Designing a minibinder for a Myxococcales DUF4150 protein

An arginine, long and positively charged, sits just ahead of a short strand at this site, with valines and an isoleucine nearby. The target is a DUF4150 domain-containing protein from a Myxococcales bacterium, and the binder is a 72-residue miniprotein. Every structure and every change in binding described here is computed, not measured.

Target sequence: MPGYLLNKAASVMCSHGATAMPTAVSTRVKIDGQPAVLQPGSWTVSGCPSQPPPNGPGMDTSGTFSSGSTRVKIEGKPVLLADSQSTAAATGTPLTISNAGQTKVKGV

Starting binder: QNMMDIMMQLANVVSPEDFEKGPVEFPMSRKEMRQAIRMLKRQIKKAEKAGDKRKARVFRAMLKNVEKELNS

Folding the sequences together gives this model.
Amino acid sequence: MPGYLLNKAASVMCSHGATAMPTAVSTRVKIDGQPAVLQPGSWTVSGCPSQPPPNGPGMDTSGTFSSGSTRVKIEGKPVLLADSQSTAAATGTPLTISNAGQTKVKGV
Amino acid sequence: QNMMDIMMQLANVVSPEDFEKGPVEFPMSRKEMRQAIRMLKRQIKKAEKAGDKRKARVFRAMLKNVEKELNS
């Protein structure tokens, strides 16, 4: 999957279908009309249906990305890519990016 | 994809104000910086000939940032 740069219009969910919202977006730079999404910081996951112990591994409440662009930085921070690696707490499963919010710019 | 392709793609989707005020960085070797400067100068001339003031302004902001980094 190509690594499109993420903007705030991106659709991101945990592996269980709960919406994930970024906490680190640029306040100065927009990509295709929406703030660029930056790698550092937690994502907030709301409404995860995964069950708490003992019936499941717990509900996803947050997520982090462990990779971002090496070629575009904004405010000293990498911009997230649609193929960036991530992990949600508490399940340890990745966040799913169904679109980046734009399809005009991709990078590594 | 090389850095010049990314810079050209990005220029189509960002506003000049974002580049003039926000620190958008393209980590590059010094050789890549020289290549980017040549490419940006060509793109500025092309955009000016086409009357595309927005794109020319974005490329000028990129050029200024790369030249500053190369000369620092």

That arginine is the target's R71. At the start, the binder's first helix lies against it, with M3 and I6, and continues past the target's V105 and D32. Binder residues P23 to P27 run beside the target's R71 to E75, making backbone hydrogen bonds to K73 and E75. The starting design serves as the current lead until a candidate outranks it.

Looking at I6->L, the predicted binding verdict is favorable. In the binder's first helix, isoleucine touches the target's R71 and G107, whereas leucine keeps R71 and trades G107 for V72. Moving the branch outward probably lets the side chain reach a better hydrophobic partner. This candidate becomes the current lead.

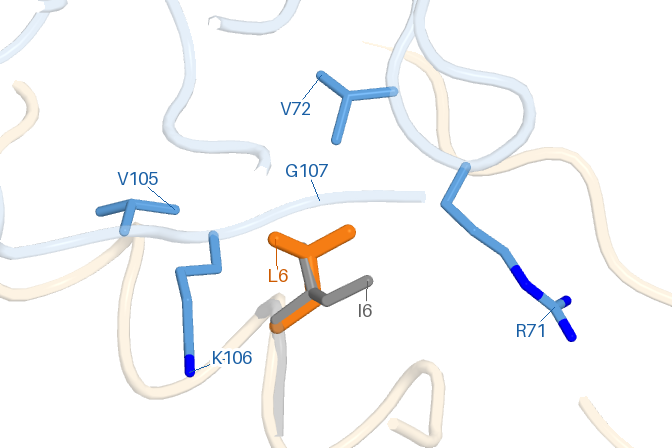
I6->L beside the target's R71, V72 and G107, with the old side chain gray, the new one orange and target residues blue. The close-ups each come from a single predicted structure, whose polar contacts are dashed; the description keeps to bonds found in a majority of the models.

With L6->N/Q9->W installed, the binder is predicted to prove far inferior. L6 loses its hydrophobic character, and Q9, which rests on the target's V105 and hydrogen bonds to the K106 backbone, becomes a bulky ring. The candidate cannot be placed reliably on the target, and either edit could be responsible. Neither is kept.

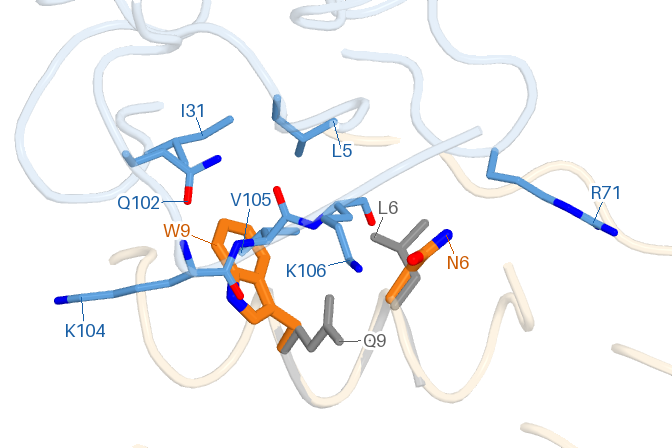
L6->N/Q9->W laid onto the earlier pose, near the target's R71, V105 and K106.

If P27->V is engineered into the current lead, the target is expected to find it a far tighter partner. Just past the binder's strand, proline leans on the target's R71 and K73. Valine does too, and adds backbone hydrogen bonding to R71. Proline has no amide hydrogen to donate, so replacing it plausibly extends the strand pairing. Although the binder's L6 loses touch with R71, and its P23 no longer leans on E75, the edit is carried forward.

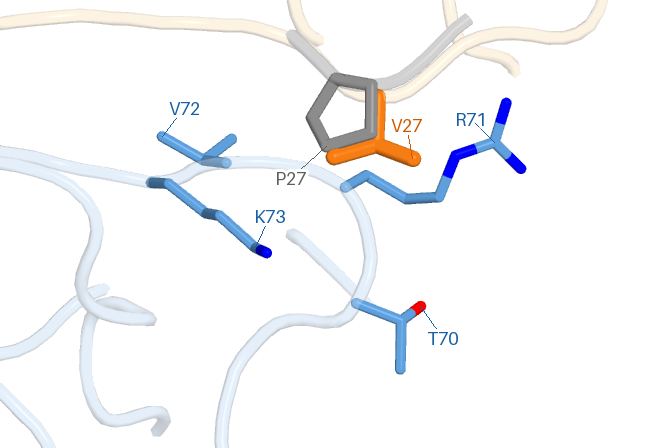
P27->V alongside the target's R71, V72 and K73.

Put simply, L10->G is predicted to make the binder stick much less tightly. This first-helix leucine lies against the target's V105, which glycine hardly reaches. Lost hydrophobic contact is a likely cause, perhaps compounded by glycine's tendency to loosen helices. L10 stays.

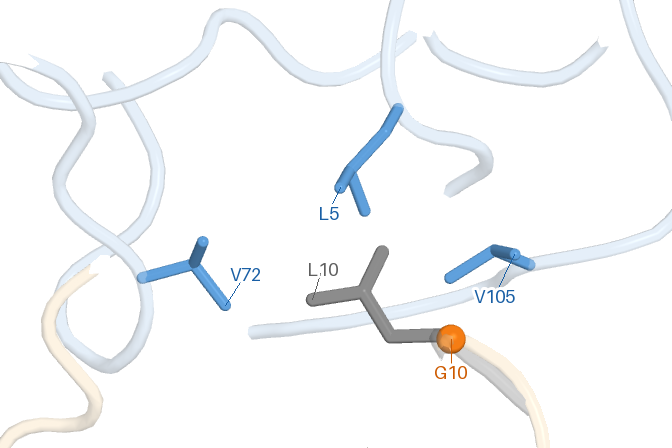
L10->G near the target's L5, V72 and V105.

For F26->Y/E32->L, the computed verdict is strongly unfavorable. In the current lead, F26 on the binder's strand rests against the target's V72, and E32 in its third helix forms a salt bridge with R71. The edits add a hydroxyl to the ring and remove the acid, and no dependable binding arrangement emerges. This candidate cannot separate their effects, and both are dropped.

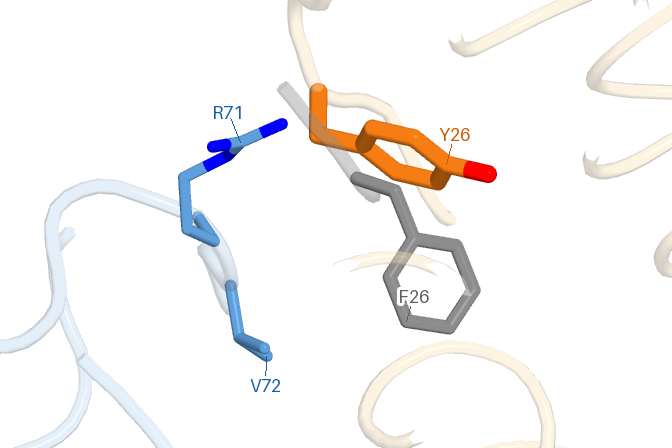
F26->Y laid onto the earlier pose, beside the target's R71 and V72.

With D18->Y/V27->I in place, the model expects a far inferior binder. In the binder's second helix, D18 touches the target's V29; tyrosine keeps that contact, reaches R28 and hydrogen bonds to its backbone. Isoleucine at 27 still pairs with the R71 backbone, but gives up valine's further hydrogen bond to R71 and its contact with K73. Those losses may matter, as may the missing acid. The current lead stands.

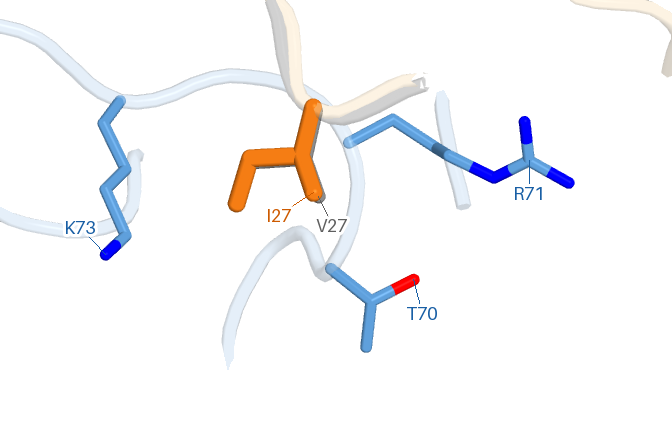
V27->I next to the target's T70, R71 and K73.

If V14->S/P23->L is introduced, the target should, by prediction, find the binder a tighter partner. The binder's loop residue V14 only grazes the target's V29, K30 and I31, and serine grazes just K30. Leucine at 23, in the loop before the strand, retains proline's V29 contact and backbone hydrogen bond with E75 while also reaching R28. That added contact is a plausible benefit, though the credit belongs to the pair. Both edits enter the current lead.

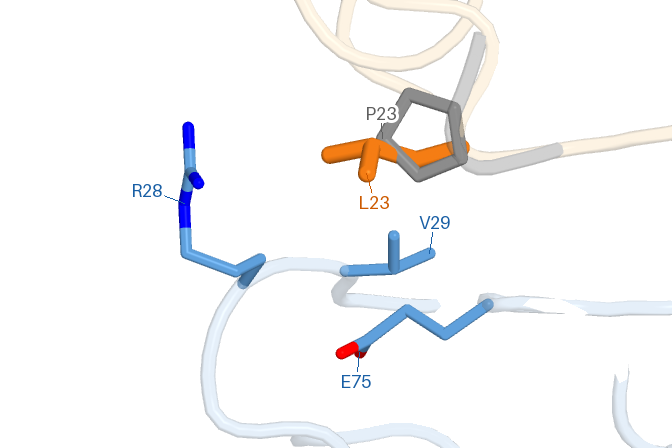
P23->L among the target's R28, V29 and E75.

In short, L6->I/D18->K is predicted to make the binder stick far less tightly. It also docks differently: binder residue 6 moves from the target's V72 to R28, and residue 18 from V29 to V105. A lysine might be unwelcome near the target's basic R28 and K30, but with paired edits and a changed pose, the cause is uncertain. Neither is retained.

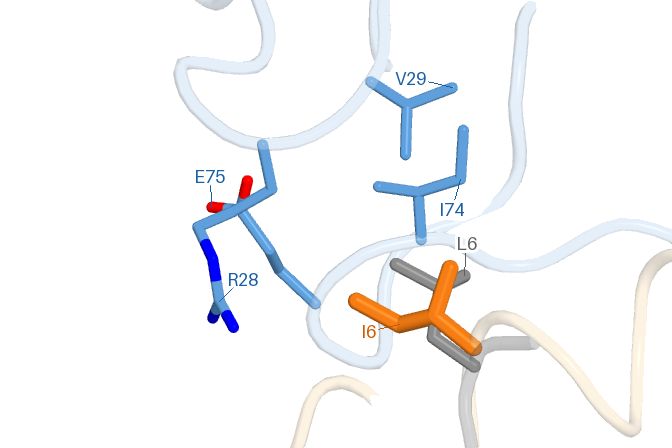
L6->I with the old binder laid onto the new pose, near the target's R28, V29 and I74.

Looking at L23->K, the predicted verdict is strongly unfavorable. The contact with the target's V29 and the backbone bond with E75 survive, but where leucine rests against R28, lysine brings a positive charge close to it. Repulsion is the natural inference, and the binder keeps L23.

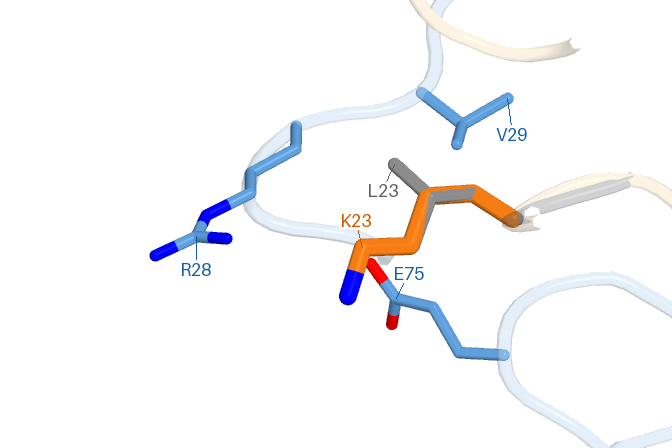
L23->K beside the target's R28, V29 and E75.

With D18->F installed, the binder is expected to prove inferior. The ring spreads over the target's R28, V29 and K30, where aspartate touches only V29, so the wider contact does not explain the result. Every replacement tried here removes a negative charge near basic target residues, which may be the cost, although D18 shows no salt bridge. The aspartate remains.

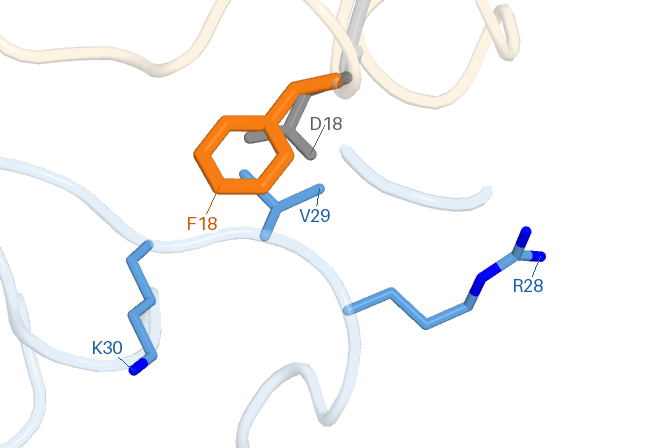
D18->F against the target's R28, V29 and K30.

If M3->Y is built into the first helix, the target is predicted to find the binder a looser partner. Both side chains lie against the target's R71, so the contacts offer no clear reason. Flexible methionine may simply fit the arginine better than a rigid ring does. M3 is kept.

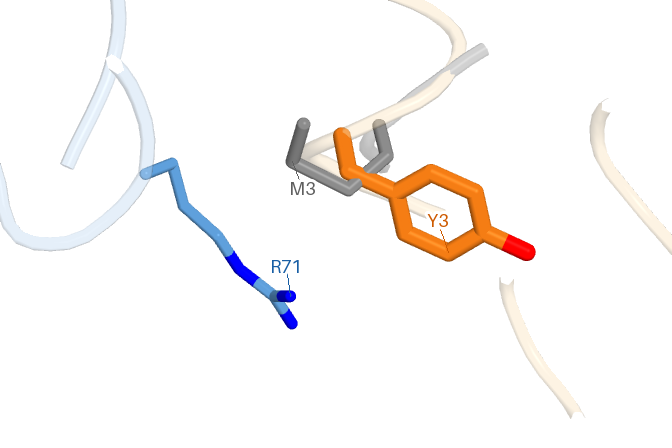
M3->Y next to the target's R71.

Put simply, E25->M leaves the binder sticking about as before in the model. This strand residue hydrogen bonds to the target's K73 backbone to backbone, which methionine does as readily as glutamate. The side chain seems to matter little, and the current lead is unchanged.

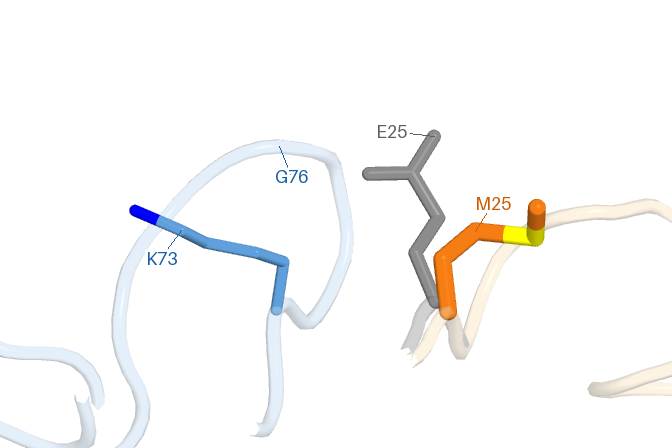
E25->M near the target's K73 and G76.

For Q9->L, the computed binding verdict is strongly unfavorable. The binder's glutamine both touches the target's V105 and hydrogen bonds to the K106 backbone. Leucine's side chain cannot make that bond, and the candidate finds no convincing position on the target. As with the earlier candidate carrying tryptophan here, this suggests that the amide helps anchor the helix. Q9 stays.

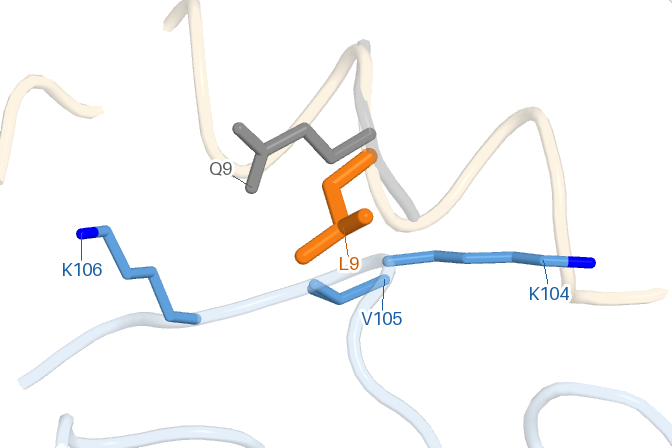
Q9->L laid onto the earlier pose, beside the target's K104, V105 and K106.

With L10->S installed, the prediction is an inferior binder. Like glycine, serine scarcely reaches the target's V105, and the binder's V13 coming to rest on that valine apparently does not make up the loss. Both substitutions point to a need for hydrophobic bulk, and L10 is retained.

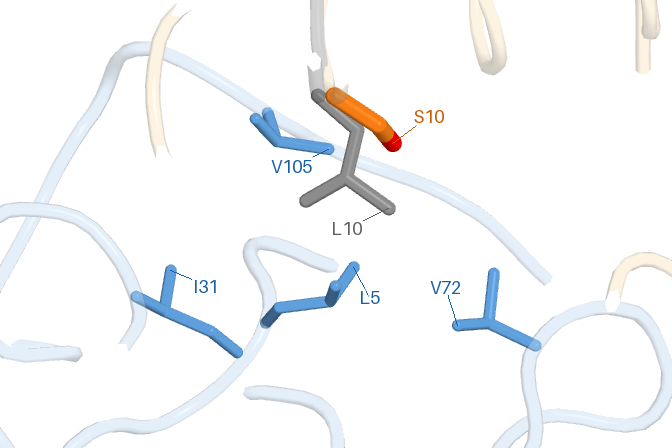
L10->S near the target's L5, I31, V72 and V105.

If Q1->N is engineered in, the target is expected to find the binder an essentially unchanged partner. In the current lead, the N-terminal glutamine touches the target's G107 and V108, while the shorter asparagine makes no lasting contact. Those contacts probably contribute little. The edit is not adopted.

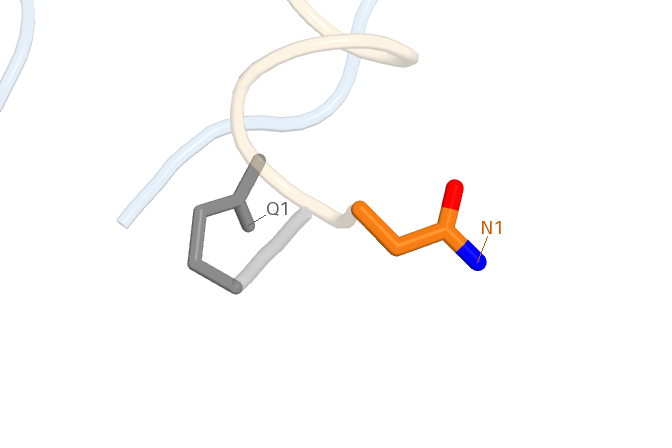
Q1->N with the old binder laid onto the new pose, and no target residue close enough to draw.

In plain terms, F26->Y is predicted to make the binder stick far less tightly. Tyrosine still lies against the target's V72, but the binder's neighboring V27 loses its contact with K73. The hydroxyl may sit poorly in this hydrophobic spot and disturb the end of the strand. This edit alone could account for the earlier result with E32->L, leaving the salt bridge's value unsettled. F26 stays.

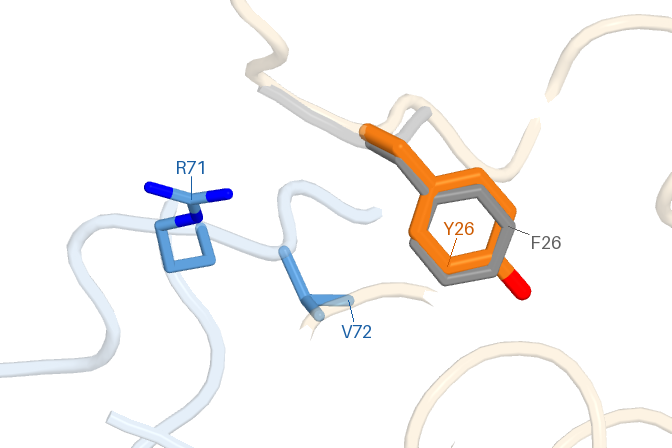
F26->Y beside the target's R71 and V72.

The best design overall carries I6->L/V14->S/P23->L/P27->V. It is predicted to bind far better than the starting design, and its interface is modelled with confidence.

Final binder: QNMMDLMMQLANVSSPEDFEKGLVEFVMSRKEMRQAIRMLKRQIKKAEKAGDKRKARVFRAMLKNVEKELNS

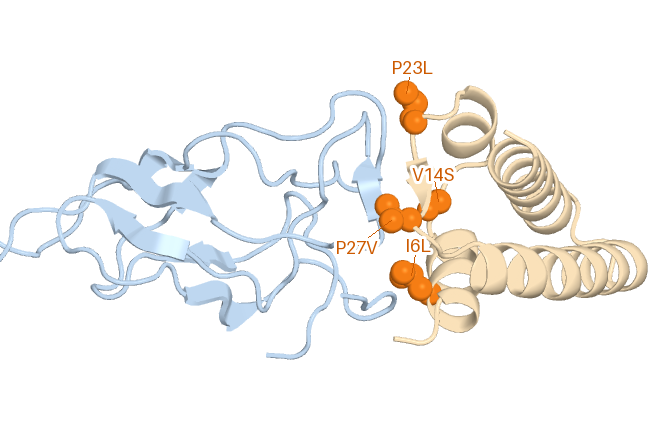
The whole final complex, with the target pale blue, the binder pale orange and the side chains that differ from the start as orange spheres.

For this target, the predictions favor a binder that pairs backbone to backbone along R71 to E75 and covers V72 and V105 with hydrophobic side chains. On the binder's strand side, that means valine rather than proline at 27, phenylalanine without a hydroxyl at 26, and leucine at 23 against the target's R28 and V29. In the first helix, they favor methionine at 3 against R71, leucines at 6 and 10 against V72 and V105, and glutamine at 9 for the K106 backbone. Aspartate at 18 is worth keeping, as is, more tentatively, glutamate at 32, while positions 1 and 25 tolerate the substitutions tried. The predictions argue against adding positive charge beside the target's R28, putting aromatic rings at binder positions 3 or 18, shrinking L10, or giving up the amide of Q9.